How does a small protein grip a site where oily side chains lie among positively charged arginines? It must cover the former while accommodating the latter. The target here is a bacterial HTH merR-type domain-containing protein, and the binder is a 66-residue minibinder.

Target: MAHPASNRGSSHGPQPSFGDLDKPLYTISVAAEILETHPRTLMLYEDAGLIEPFRTSTNRRRYSQRDISKVQVIQHLTREKGVTLAGVRHILSLFETMKRHRVEPPADLREVFDRYSQII

Starting binder: PGGRLSRRERERAIRALAEKYADFPEDWADDIIDSFLEPHEVDEEDWEEDRELFRRARREALRRRQ

Backbone model:
Amino acid sequence: MAHPASNRGSSHGPQPSFGDLDKPLYTISVAAEILETHPRTLMLYEDAGLIEPFRTSTNRRRYSQRDISKVQVIQHLTREKGVTLAGVRHILSLFETMKRHRVEPPADLREVFDRYSQII
Amino acid sequence: PGGRLSRRERERAIRALAEKYADFPEDWADDIIDSFLEPHEVDEEDWEEDRELFRRARREALRRRQ
């Protein structure tokens, strides 16, 4: 019942579709300002494989709202829960598995799990 | 006022950015320049000059830190 409204005019036009969360909006300095962090932190998160911002045709990085929201999740785990960056990678992987199998997180992680679930 | 940097002012800013972000991988140069400096917007030669200046200044900064 819910599935495809796509039968109406879903024939492909020429353009790629960015969902609202995936629009490549922010440079590194703007993203860092929004996140109240330093550009170096975003570079380190990318190097650790935690984010992968869009690359323009000139190979420049643009951060989306999904990227911003993911970094906010990482910040919560590091700043509020005292998790190391390596630990964050594992927790996010567990969150992905929990969502896929519809398993509830521990109670003290429910809020951050719910936020991450909205963007994966 | 004005707001637009002269070429000399822009080059000083690029060197300052290269010093500040020397620990970033070299392929971040365009992102850093694009993010912190007003774009030239049009001229590929200006971008190549900026990129080369950034990379050279970055290498010099890294040598000083070793």

All structures and outcomes here are computed, with nothing measured at the bench. Each round edits the reference, the best binder so far, and edits carry forward only where stated. Residues are the binder's unless marked as the target's.

## Round 1

Y21 rests against target P39, and P25 against target M43. How does Y21K/P25I alter the interaction?

Prediction: It is diminished. No reliable binding arrangement emerges; losing either ring may loosen the nonpolar contact.

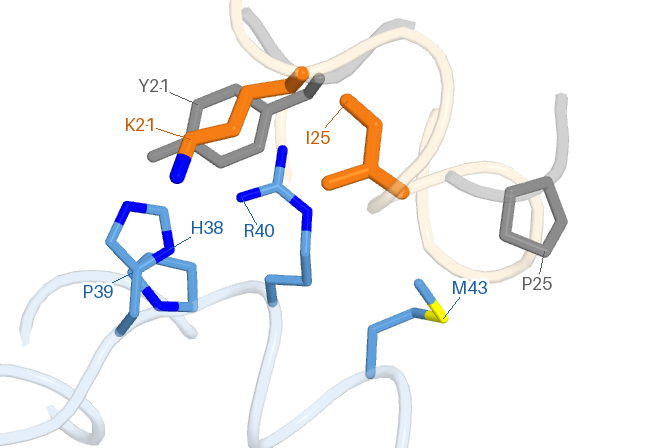
Y21K/P25I overlaid on the reference near target P39 and M43, with old side chains gray, new ones orange and target residues blue. In every panel, a dashed line is a polar contact in that particular model; only those that persist from model to model count as bonds in the text.

## Round 2

F24 touches target P39, R40 and M43; D34 contacts target R60 and R62; R51 sits near the like-charged target R60. F24Y/D34T/R51E would impair recognition. True?

Prediction: True, recognition would be impaired. The binder's placement becomes uncertain, so any relief of repulsion seems outweighed.

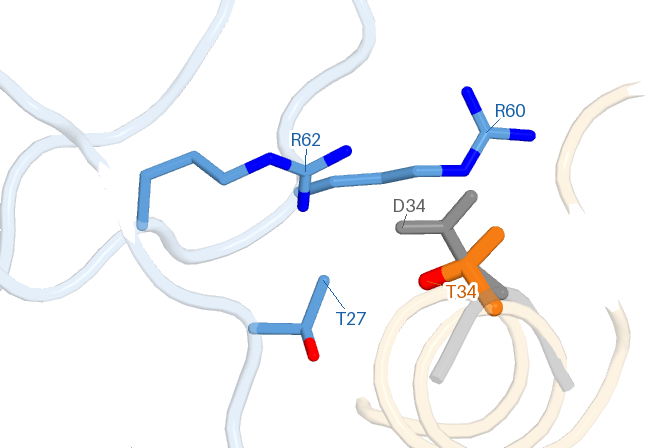
D34T overlaid on the reference near target R60 and R62.

## Round 3

S35, in helix 2, hydrogen-bonds to target T27 and S29. Does S35D weaken or strengthen the association?

Prediction: It strengthens it, and S35D joins the reference. D35 lies against both residues and keeps a hydrogen bond to the target S29 backbone. Elsewhere, D27 gains salt bridges to target R55 and R61, while D34 loses one to target R62. A carboxylate probably suits these hydrogen-bond donors and their positive surroundings.

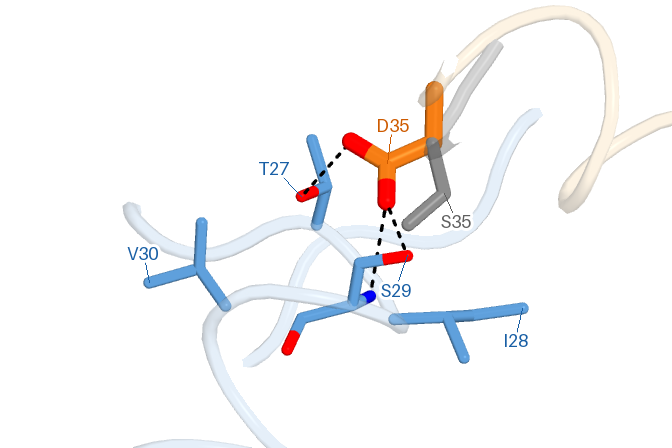
S35D beside target T27 and S29.

## Round 4

A16 makes no lasting contact, while W28 nestles among target I28, L42, M43, E46 and R61. Which way, if any, does A16R/W28E move binding?

Prediction: Sharply downward, with no dependable complex. Glutamate likely cannot replace tryptophan's broad nonpolar face and may repel target E46, though A16R could contribute.

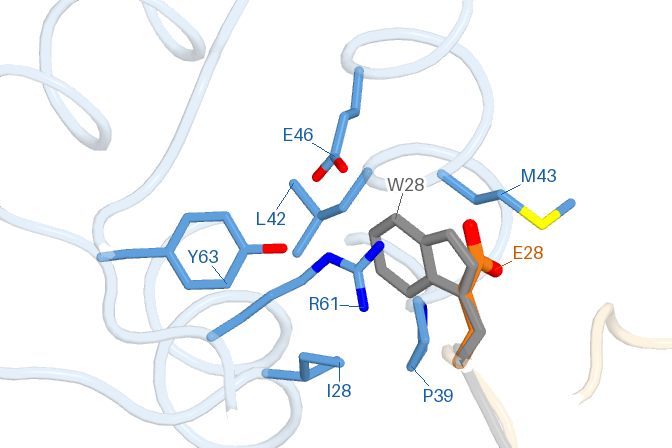
W28E overlaid on the reference near target I28, M43 and E46.

## Round 5

D30 has no stable partner, D31 forms a salt bridge with target R61, and D35 meets target T27 and S29. How does D30P/D31E/D35T alter the interaction?

Prediction: It is greatly diminished, and the docking is unresolved. Proline may disturb helix 2, and threonine removes a charge, but the effects cannot be separated.

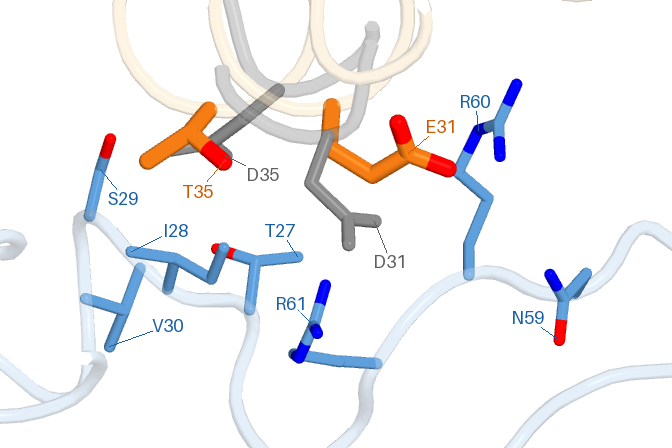
D31E/D35T overlaid on the reference near target S29 and R61.

## Round 6

Y21 leans on target H38 and P39, D23 pairs with target R40, and D30 is unengaged. Y21K/D23Q/D30L would impair recognition. True?

Prediction: True, and severely, leaving no trustworthy fit. Dropping a ring and two acids while adding lysine plausibly suits this arginine-rich surface poorly.

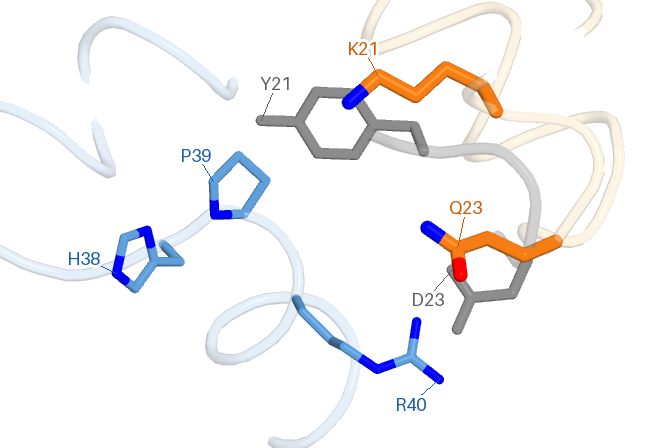
Y21K/D23Q beside target H38, P39 and R40.

## Round 7

W28 covers the patch around target M43, D31 holds target R61, and D35 bonds to target S29. Does W28Q/D31S/D35Y weaken or strengthen the association?

Prediction: It weakens it greatly. The binder finds no convincing position, probably because three contact points change at once.

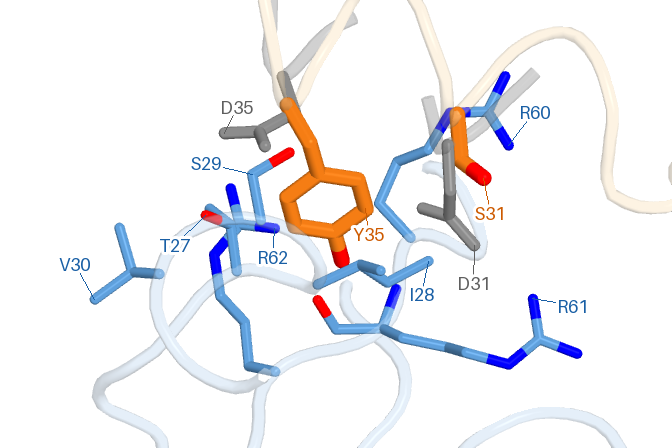
D31S/D35Y overlaid on the reference near target S29 and R61.

## Round 8

F24 lies against target P39 and R40, while I32 grazes target I28 and P39. Which way, if any, does F24W/I32T move binding?

Prediction: Steeply downward, with the geometry in doubt. Tryptophan may crowd the loop, or threonine may be too polar for its surroundings.

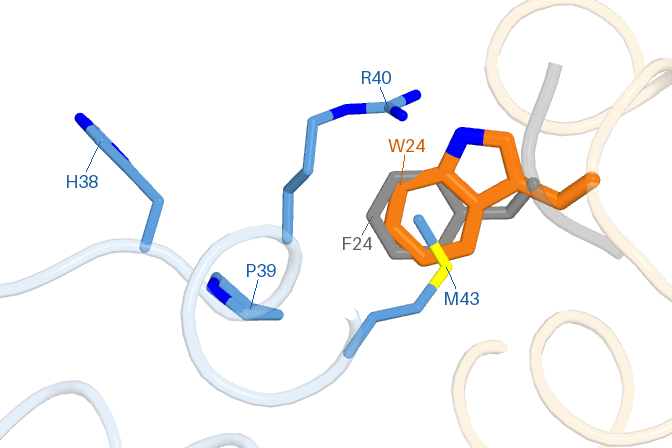
F24W beside target P39, R40 and M43.

## Round 9

K20 brushes target H38, and D35 contacts target T27 and S29. How does K20F/D35Q alter the interaction?

Prediction: It is much diminished, and new contacts cannot be assigned. Losing the negative charge at 35 is a plausible cause, although phenylalanine may also fit poorly.

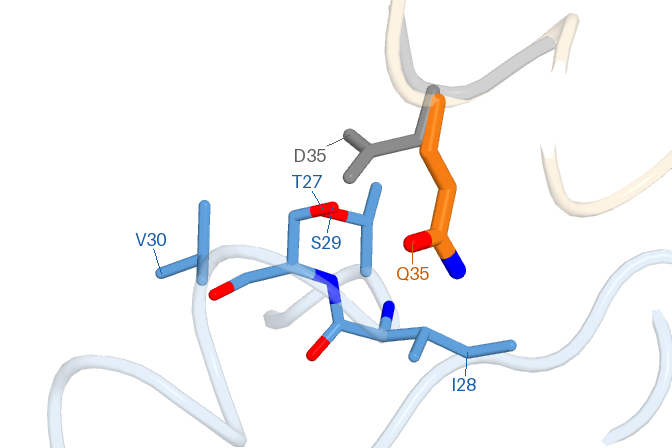
D35Q overlaid on the reference near target T27 and S29.

## Round 10

Y21 touches target H38 and P39; I32 skims target I28 and P39; E38 just reaches target T27 and R62. Y21F/I32Y/E38M would impair recognition. True?

Prediction: True, by a wide margin. Without a credible complex, the lost hydroxyl, the bulk at 32 and the missing acid all remain suspects.

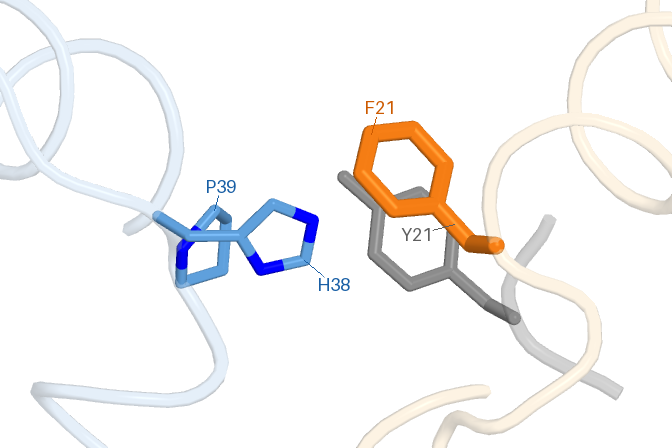
Y21F beside target H38 and P39.

## Round 11

K20 only brushes target H38. D31 touches target I28 and R60 and binds both the backbone and side chain of target R61. Does K20E/D31E weaken or strengthen the association?

Prediction: It strengthens it, and both edits enter the reference. E20 hydrogen-bonds to target H38 and E31 keeps the aspartate's contacts, though D27 loses its bridge to target R55. The new bond and extra negative charge may help, but neither edit is tested alone.

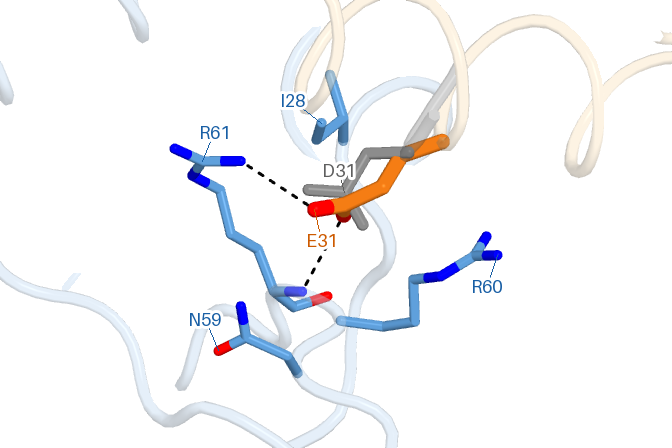
D31E beside target I28, R60 and R61.

## Round 12

A16 is unengaged, I32 now touches target P39, and D35 hydrogen-bonds to target T27 and S29. Which way, if any, does A16E/I32L/D35E move binding?

Prediction: No clear change, so the reference stands. E16 finds no partner, L32 touches target I28 and P39, and E35 preserves the hydrogen bonds. Chemical character seems to matter more than exact shape at 32 and 35.

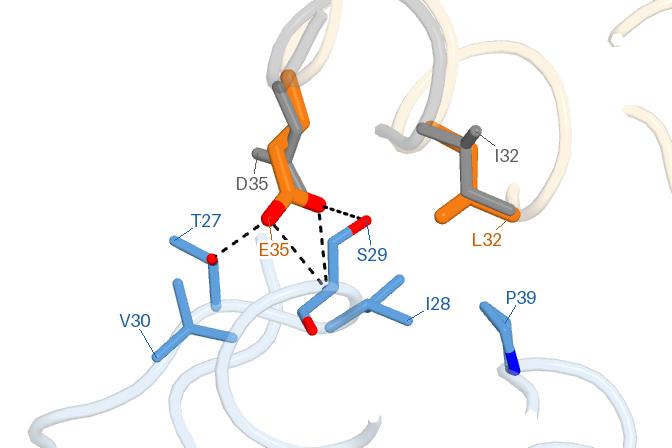
I32L/D35E beside target T27, I28, S29 and P39.

## Round 13

Y21 meets target H38 and P39, P25 covers target M43, and D27 pairs with target R61. How does Y21F/P25G/D27L alter the interaction?

Prediction: It is heavily diminished, with no settled placement. A floppier loop, a lost salt bridge or the absent hydroxyl could each contribute.

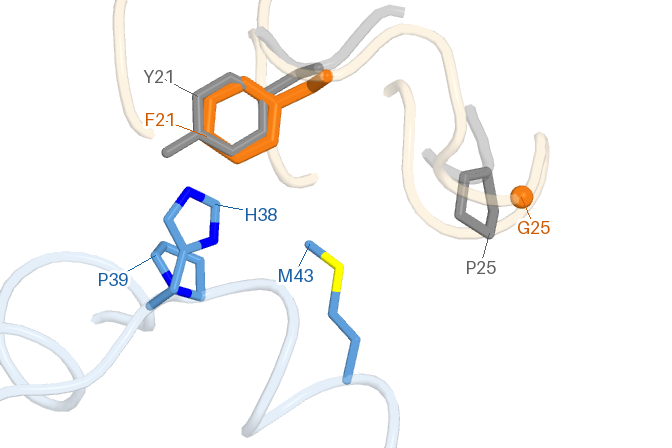
Y21F/P25G beside target H38, P39 and M43.

## Round 14

F24 contacts target H38, P39, R40 and M43; D30 grazes target R60; E31 pairs with target R61. F24Y/D30G/E31Q would impair recognition. True?

Prediction: True, recognition would suffer badly. Y24 hydrogen-bonds to the target R40 backbone, but the binder shifts, losing contacts with target H38 and a hydrogen bond to target T27. Q31 keeps its neighbours without the salt bridge. The new bond apparently cannot repay these losses.

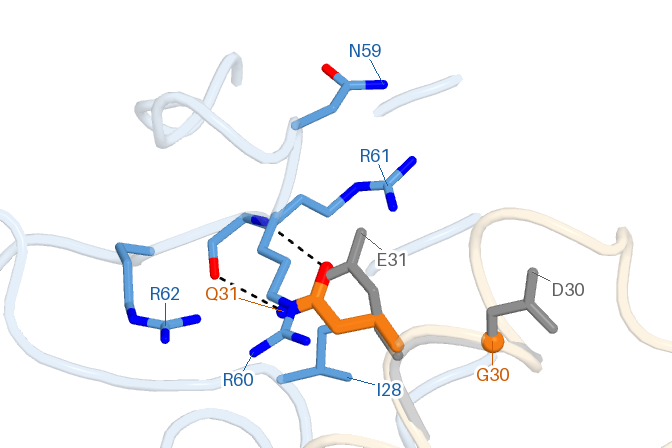
D30G/E31Q beside target R60 and R61.

## Round 15

Neither D43, in a loop, nor E52, in helix 3, holds the target. Does D43P/E52R weaken or strengthen the association?

Prediction: It does neither appreciably, and the edits are dropped. The replacements also lack target partners, which probably explains the indifference.

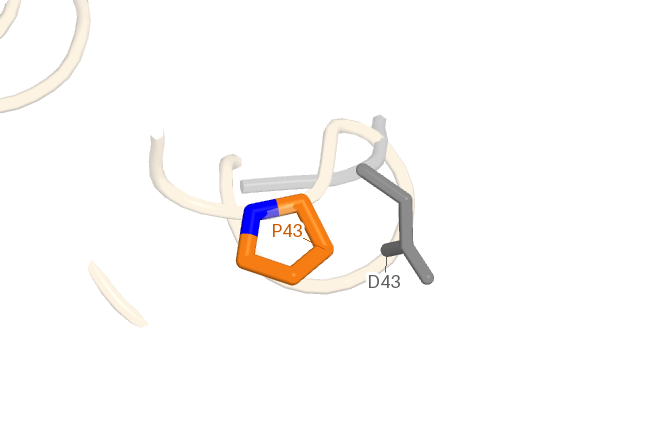
D43P, with the earlier binder overlaid on the new pose.

## Round 16

E20 hydrogen-bonds to target H38, and P25 rests on target M43. Which way, if any, does E20T/P25R move binding?

Prediction: Far downward, without a reliable docking. Threonine may not reach the histidine, and arginine puts positive charge at a nonpolar contact.

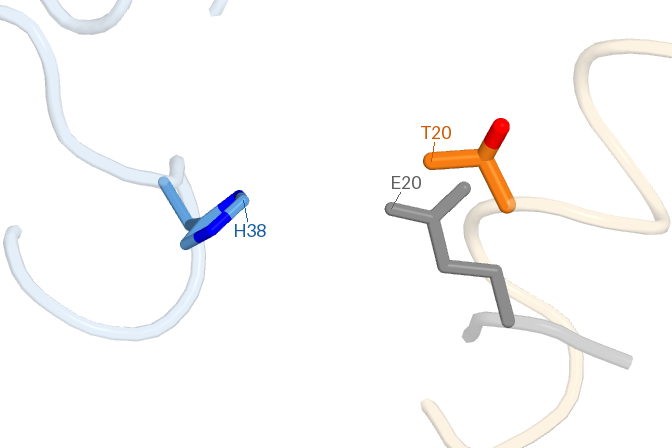
E20T beside target H38.

## Round 17

P1 and G2, at the N terminus, and D50, in helix 3, make no lasting target contact. How does P1R/G2P/D50A alter the interaction?

Prediction: It is enhanced, and this variant becomes the reference. None of the new residues engages the target steadily, so contacts do not explain the gain.

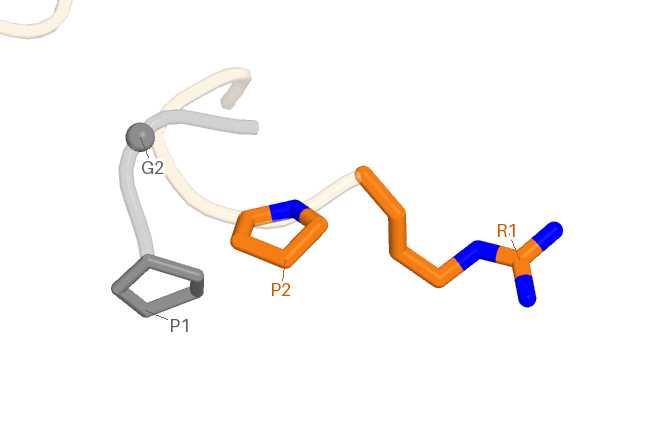
P1R/G2P, with the earlier binder overlaid on the new pose.

## Round 18

The binder's D46, in helix 3, has no regular target partner. D46E would impair recognition. True?

Prediction: Not true; recognition stays about steady, and the reference is kept. The glutamate is likewise unengaged and carries the same charge, so it likely changes little.

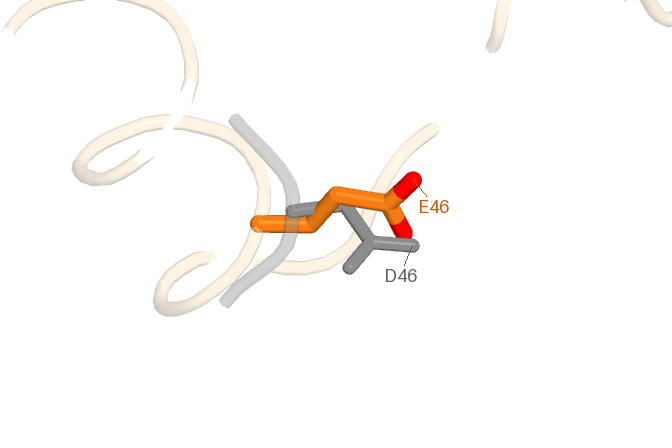
D46E, with no target residue close enough to draw.

## What does this target want?

The best design comes from round 17 and carries P1R/G2P/K20E/D31E/S35D/D50A. It is predicted to bind far better than the start, through a confidently modelled interface.

Final binder: RPGRLSRRERERAIRALAEEYADFPEDWADEIIDDFLEPHEVDEEDWEEARELFRRARREALRRRQ

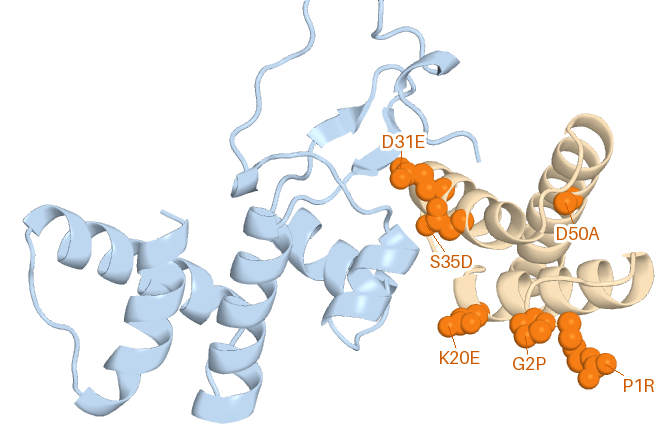
The final complex, with the target pale blue, the binder pale orange and changed side chains as orange spheres.

The predictions favor a cluster of rings flanked by acids. Y21, F24, P25 and W28 cover the target surface around P39 and M43, and Y21 joins E20 in hydrogen-bonding to target H38. D23 pairs with target R40, D27 and E31 with target R61, and D34 with target R60. At 35, either aspartate or glutamate suits target T27 and S29, while 32 accepts isoleucine or leucine.

The predictions disfavor replacing the rings, even with close relatives, neutralizing the interface acids, or placing proline or glycine at 30 in helix 2. These cautions come from combined edits, so the cost of each one alone remains uncertain.